Substitutions in a minibinder against a Roadblock/LAMTOR2 domain

A helix bearing both greasy and polar side chains lies beside a strand edge with backbone groups available for hydrogen bonding, and a binder has to satisfy both surfaces at once. This site belongs to a Roadblock/LAMTOR2 domain-containing protein from unclassified Theionarchaea.

Target sequence: MDLEEVNQTLNELRESVHGVRGSFLAKKDSVITEDQCSSEYISSTLFFLVDQIRNSSKDVTSLVFQAEDRFTAFVFEDYILGVVSEGSTNVPFLGLLAGRVLREFNGHL

Starting minibinder, 89 residues: MSRARDDELRRVTITGPDGRELILIVTLAQARAIIGALAELQYAQIDEHGIETVYPAALRPTAEPGVYELAFGPDDPDPFRIRSEPVAQ

Backbone model:
Amino acid sequence: MDLEEVNQTLNELRESVHGVRGSFLAKKDSVITEDQCSSEYISSTLFFLVDQIRNSSKDVTSLVFQAEDRFTAFVFEDYILGVVSEGSTNVPFLGLLAGRVLREFNGHL
Amino acid sequence: MSRARDDELRRVTITGPDGRELILIVTLAQARAIIGALAELQYAQIDEHGIETVYPAALRPTAEPGVYELAFGPDDPDPFRIRSEPVAQ
Repeated sequence: MDLEEVNQTLNELRESVHGVRGSFLAKKDSVITEDQCSSEYISSTLFFLVDQIRNSSKDVTSLVFQAEDRFTAFVFEDYILGVVSEGSTNVPFLGLLAGRVLREFNGHL
Repeated sequence: MSRARDDELRRVTITGPDGRELILIVTLAQARAIIGALAELQYAQIDEHGIETVYPAALRPTAEPGVYELAFGPDDPDPFRIRSEPVAQ
């Protein structure tokens, strides 16, 4: 799976899930690609938290925090899918889609 | 003497369990957004049976003004440390 296919998948996520404003895919602390997500300080904070959590025995699979927007990070191995959305977004549904995205792209980026 | 403005710069330092740091130069409004979001942070864990449970993280003030600890669980031995301080102007 190449970068253009990843970008298409992120675009589809934004269009298919009510309230999603943007997303990014990262490996460790490096952003691979993003769709309409420009909050660098929030994404940097999420990456750092997830990276440090994985270097500890905390076994965290996702993070959710709420500011003006809702920020959700989904974790699978070295990959993080971050999603910026409205506070009303259906997080369980988003999590199912995120899991599929992360498993499809694992090992291919 | 004026009060701090929302566009004044802050240095937010987040120190991880292994001692590495993320340093952000942000506005005061952005620093407040970061701290506020961390105060409401939730995390998920999956147990050995595949059951997912969501917990609140804990953002706790320390004795030092502008310094907080962020813990993942009641007995977290290695909380994150968050410092927010003015950038000299």

All structures and binding outcomes here were computed, and none was measured. Initially, the binder's third strand paired with target Thr61, Ser62 and Val64, while its Phe80 lay against the target helix. Each round made substitutions in the template, meaning the best binder so far, and only improvements were carried forward.

Round 1 put asparagine in place of Arg10, phenylalanine in place of Tyr43, aspartate in place of Glu52 and tyrosine in place of Phe80. Predicted affinity decreased sharply. No reliable complex emerged. An added hydroxyl may suit Phe80's largely nonpolar surroundings poorly, but that substitution was not isolated.

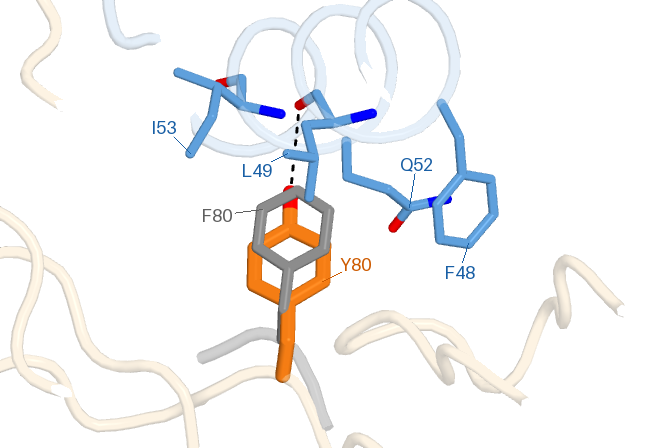
Tyrosine (orange) in place of Phe80 (gray), with target Phe48, Leu49, Gln52 and Ile53 (blue). These views use one predicted model apiece and draw its polar contacts as dashes; the text counts only contacts that most of the models share.

Round 2 tried tyrosine in place of Arg10, leucine in place of Ala44, alanine in place of Gln45 and aspartate in place of His49. Computed binding went down. Ala44 and Gln45 had hydrogen-bonded to the target backbone, but the variant's placement was too uncertain to trace those bonds.

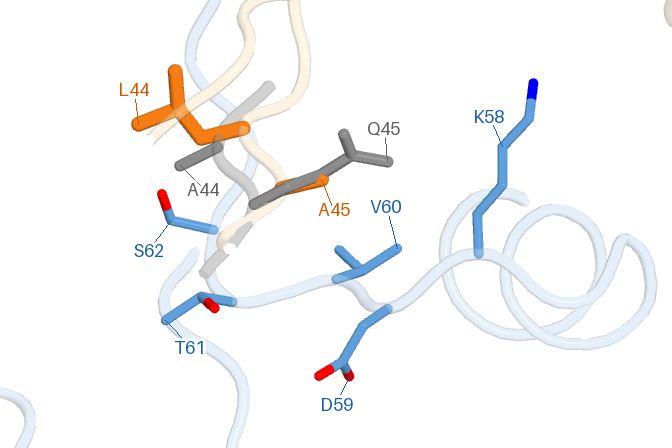
Leucine and alanine in place of Ala44 and Gln45, with target Lys58 through Ser62.

In round 3, arginine in place of both Glu40 and Gln45, with glutamate in place of Gln42, was predicted to weaken binding. Arg40 gained a hydrogen bond to target Gln66, but binder positions 44 and 45 lost bonds to target Thr61 and Lys58, perhaps loosening the paired strand.

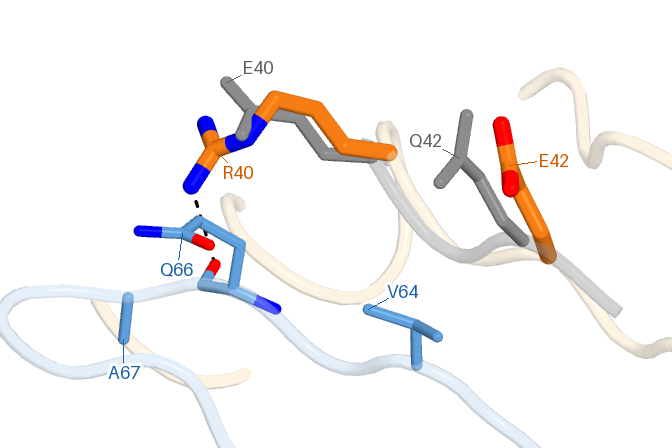
Arginine and glutamate in place of Glu40 and Gln42, with target Val64, Gln66 and Ala67.

Round 4 introduced arginine in place of Glu21, phenylalanine in place of Tyr43, serine in place of Gln45 and proline in place of Ile46. Predicted affinity increased greatly, and this became the template. Tyr43 had rested on target Val60, whereas Phe43 also reached target Ile53, Lys58 and Leu63. Ser45 hydrogen-bonded to the backbone of target Asp59. Shedding the hydroxyl may have let the ring settle among nonpolar groups, though the credit belongs to the set.

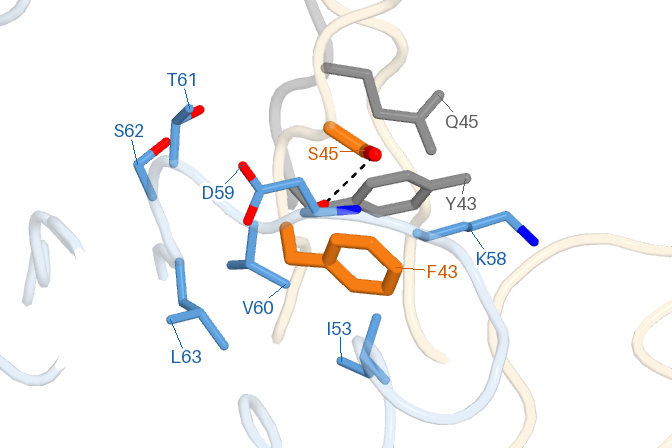
Phenylalanine and serine in place of Tyr43 and Gln45, with target Ile53 and Lys58 through Leu63.

Round 5 tested valine in place of Phe43 alone, and computed binding fell steeply. Valine kept the ring's other contacts but missed target Lys58, suggesting that reach mattered in this template.

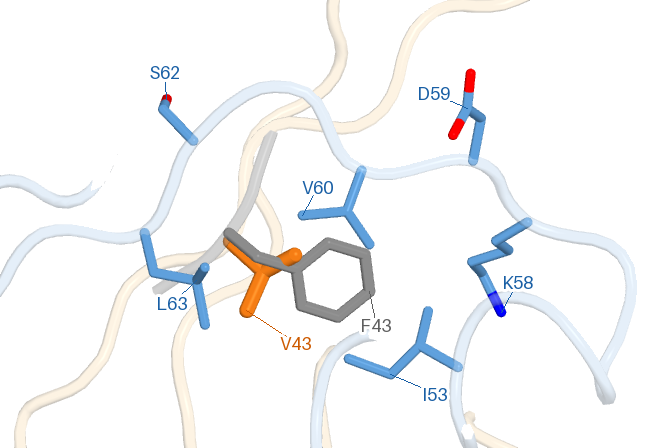
Valine in place of Phe43, with target Ile53, Lys58, Val60 and Leu63.

Round 6 combined serine in place of Leu22, aspartate in place of Glu52, leucine in place of Tyr55 and glutamine in place of Phe80. Predicted affinity decreased. The binder shifted, and its positions 22 and 80 traded helix packing for hydrogen bonds to target Gln52, apparently a poor exchange.

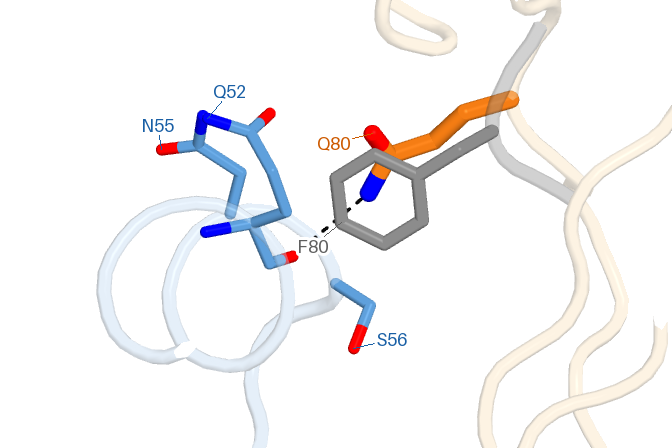
Glutamine in place of Phe80, with the binders overlaid beside target Gln52, Asn55 and Ser56.

Isoleucine in place of Asp18, in round 7, was predicted to weaken binding greatly. Aspartate had hydrogen-bonded to target Gln52 and Asn55. Isoleucine touched both, but its hydrocarbon side chain cannot bond to their amides, which probably explains the loss.

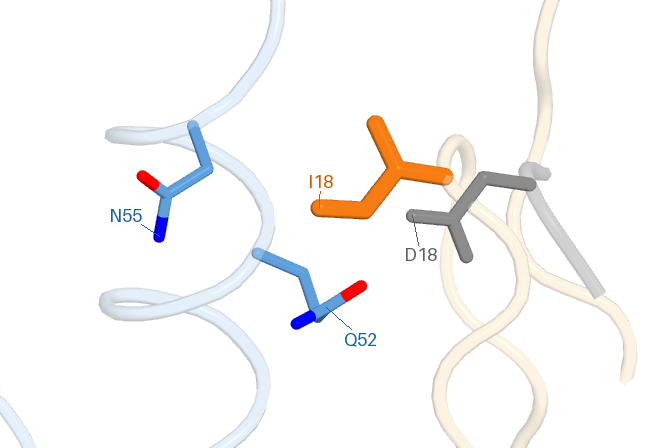
Isoleucine in place of Asp18, with target Gln52 and Asn55.

Round 8 put aspartate in place of Gly36 and leucine in place of Gln42, Ala44 and Ser45. Computed binding dropped sharply. The leucines added packing, but hydrogen bonds to target Thr61 and Asp59 disappeared. Greasy contact seemingly could not make up for them.

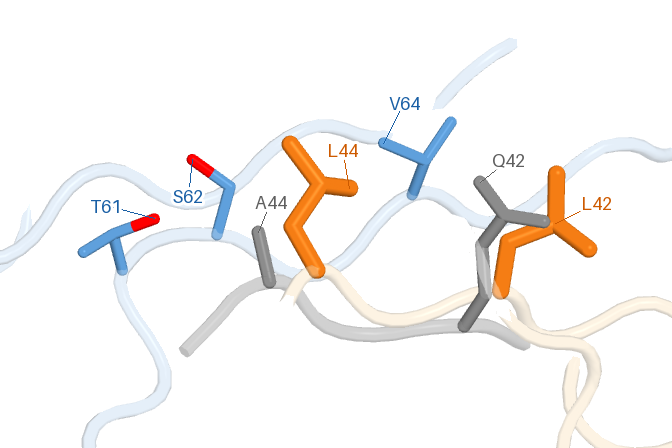
Leucine in place of Ala44 and Gln42, with target Thr61, Ser62 and Val64.

Round 9 brought valine in place of Ala37 and isoleucine in place of Leu38, Glu40 and Phe43. Predicted affinity decreased greatly. The binder helix gained packing, but Ile43 fell short of target Lys58 and binder Asp18 lost its bond to target Asn55, possibly outweighing that gain.

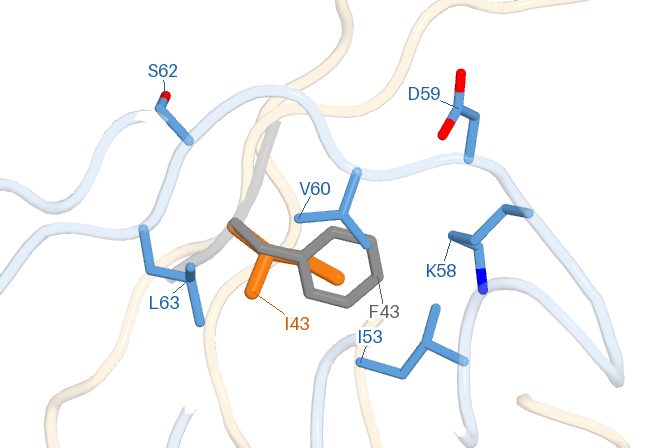
Isoleucine in place of Phe43, with target Ile53, Lys58, Val60 and Leu63.

Round 10 used leucine in place of Arg20, methionine in place of Arg21, serine in place of Leu24 and lysine in place of Phe43. Computed binding went far down, leaving no trustworthy pose. Burying a charge where the ring had sat is one possible cause.

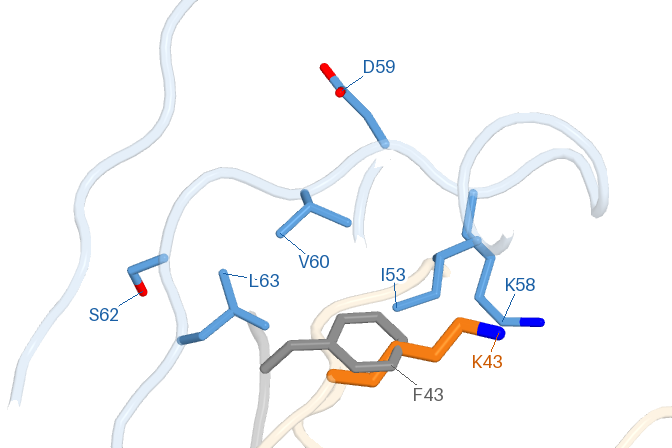
Lysine in place of Phe43, overlaid on the template's pose, with target Ile53, Lys58 and Leu63.

In round 11, arginine in place of Ile14, phenylalanine in place of Leu22 and valine in place of Glu52 were predicted to weaken binding severely. Ile14 and Leu22 had covered target Phe48, and Glu52 had bonded to target Thr61. Charge or crowding may have disrupted that fit, but the new arrangement remained uncertain.

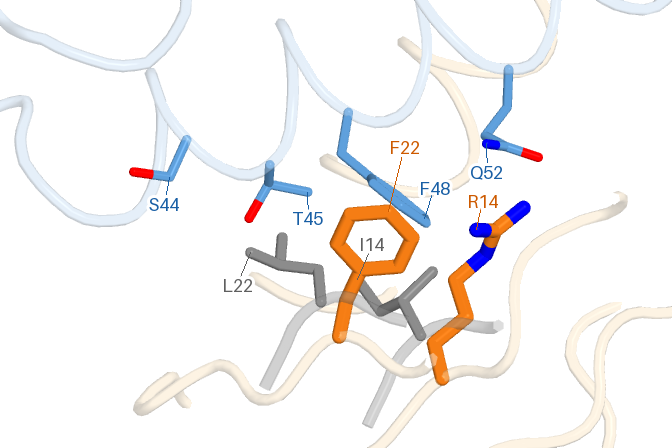
Arginine and phenylalanine in place of Ile14 and Leu22, overlaid on the template's pose, with target Thr45 and Phe48.

Round 12 tested methionine in place of Ala37, and computed binding went up. Alanine had reached only target Phe65, while methionine also met target Ile42, Thr45 and Leu46. Its long, flexible side chain probably filled nonpolar space between the target's helix and strand. Met37 joined the template.

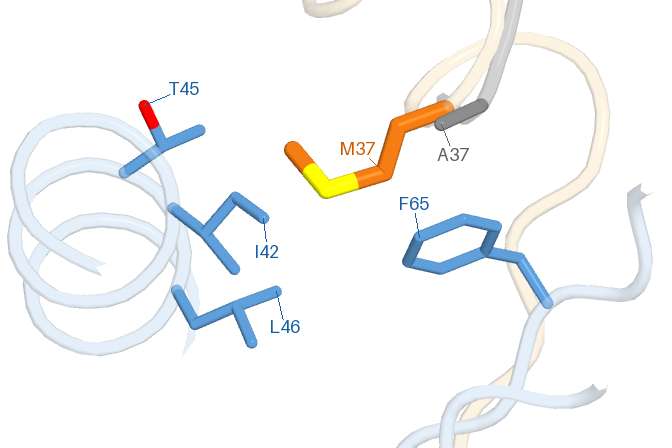
Methionine in place of Ala37, with target Ile42, Thr45, Leu46 and Phe65.

Round 13 put valine in place of Pro17 and Ile34, and methionine in place of Phe43 and Phe80. Predicted affinity fell sharply. Met43 missed target Lys58, and Met80 missed target Phe48 and Ile53, suggesting that flexible chains covered these surfaces less well than rings.

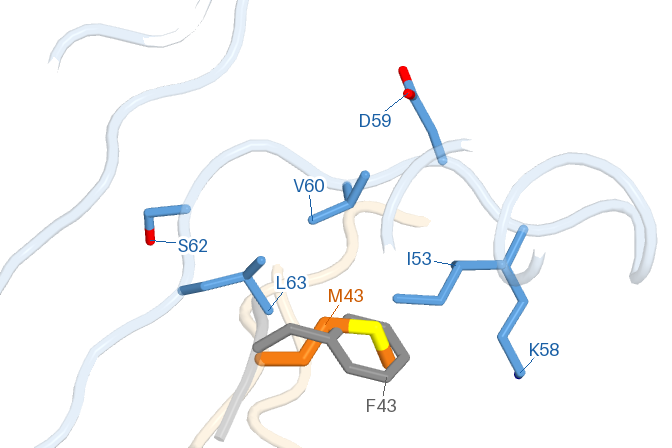
Methionine in place of Phe43, with target Ile53, Lys58, Val60 and Leu63.

With tyrosine in place of Leu41 in round 14, computed binding dropped steeply. Tyrosine retained contact with target Leu63 and Phe65 but lost target Leu46, and binder Met37 slipped off target Thr45. The ring was probably too bulky or polar for this space.

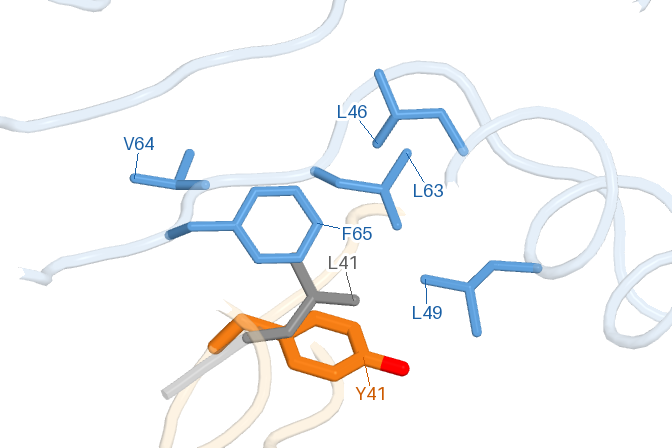
Tyrosine in place of Leu41, with target Leu46, Leu63 and Phe65.

Round 15 tried leucine in place of Phe43 and Ser45, with serine in place of Ala44. Predicted affinity was essentially unchanged. The strand pairing slid along, joining binder Ser44 to target Val64 and binder Gln42 to target Gln66. New contacts may have balanced those lost, and the template stayed.

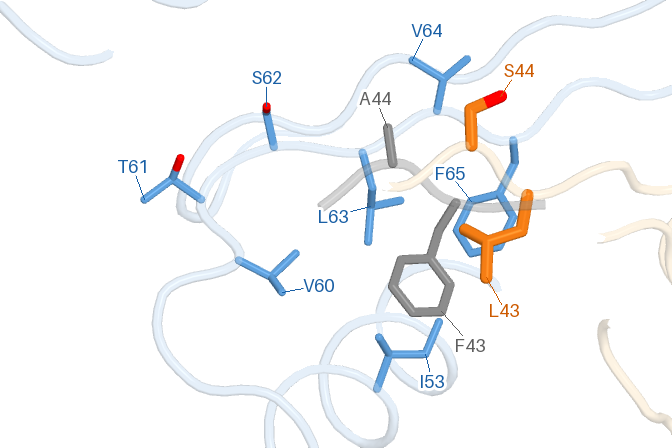
Leucine and serine in place of Phe43 and Ala44, with target Ile53 and Val60 through Phe65.

Round 16 introduced methionine in place of Thr15, valine in place of Arg20 and phenylalanine in place of Gln30. Together they were predicted to weaken binding greatly. Valine could not keep Arg20's salt bridge to target Asp51, though without a dependable structure the cause stayed unresolved.

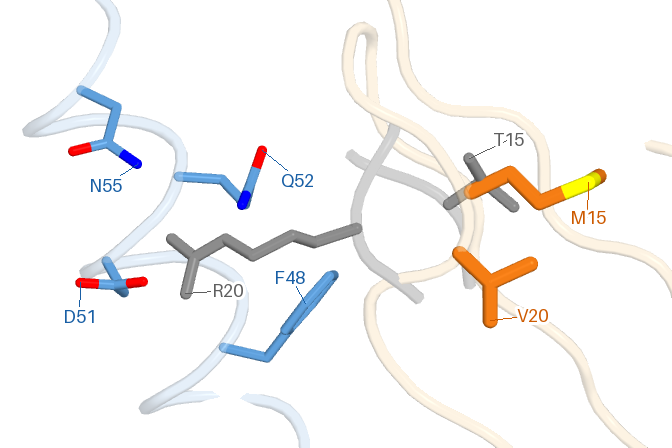
Methionine and valine in place of Thr15 and Arg20, overlaid on the template's pose, with target Phe48 and Asp51.

Round 17 combined valine in place of Phe43 and Ala44 with arginine in place of Ser45. Predicted affinity increased, and all three entered the template. Val43 touched only target Ile53, while Val44, a good strand former, kept the backbone pairing. Arg45 lay against target Asp59 and, despite their like charges, target Lys58. Since Val43 alone had been costly in round 5, its new neighbors may have compensated by steadying the strand and covering that lysine.

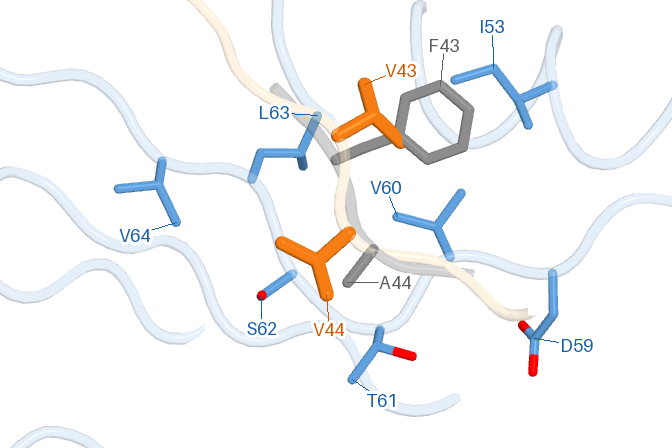
Valine in place of Phe43 and Ala44, with target Ile53 and Asp59 through Val64.

Round 18 restored glutamate in place of Arg21. Computed binding held about level, and the template was retained. Both side chains only grazed target Phe48, so this position probably contributed little in round 4.

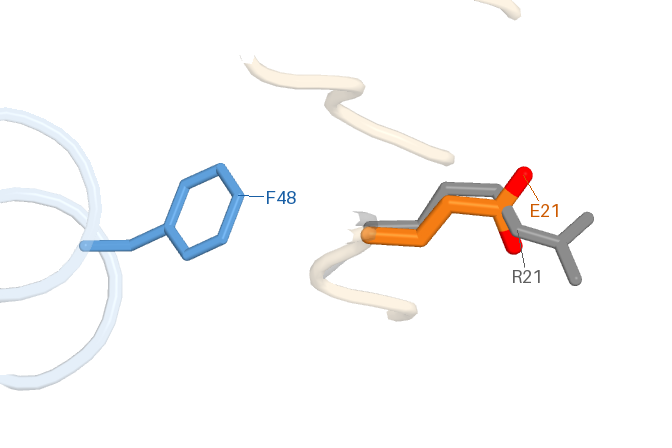
Glutamate in place of Arg21, with target Phe48.

The best design came from round 17, with predicted affinity far above the start. It carried Arg21, Met37, Val43, Val44, Arg45 and Pro46.

Final sequence: MSRARDDELRRVTITGPDGRRLILIVTLAQARAIIGMLAELQVVRPDEHGIETVYPAALRPTAEPGVYELAFGPDDPDPFRIRSEPVAQ

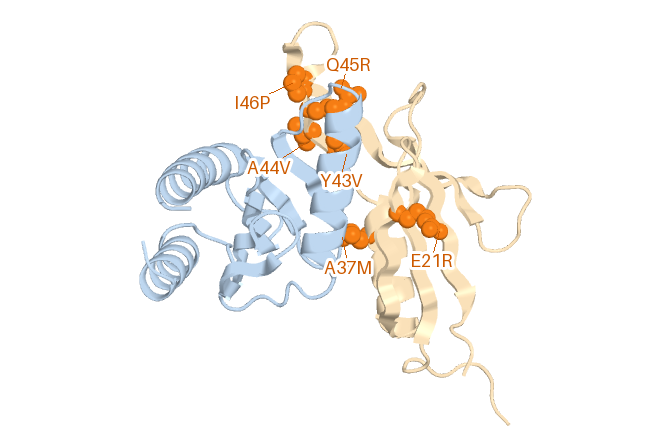
The final complex, with the target pale blue, the binder pale orange and substituted side chains as orange spheres.

Overall, the predictions favored a binder strand whose positions 42 and 44 paired with target Val64, Thr61 and Ser62. Beside it, they favored nonpolar side chains of fitting shape: flexible Met37 and Leu41 between the target's helix and strand, and aromatic Phe80 with Ile14 and Leu22 around target Phe48. The polar rim suited a hydrogen-bond acceptor, Asp18, facing target Gln52 and Asn55, and less certainly Arg20 facing target Asp51. Binder position 43 depended on its neighbors, working as phenylalanine or as valine accompanied by Val44 and Arg45. The predictions disfavored shrinking that ring to valine alone, making position 18 greasy or placing tyrosine at 41, as well as combinations that brought charged or polar groups into the nonpolar patches.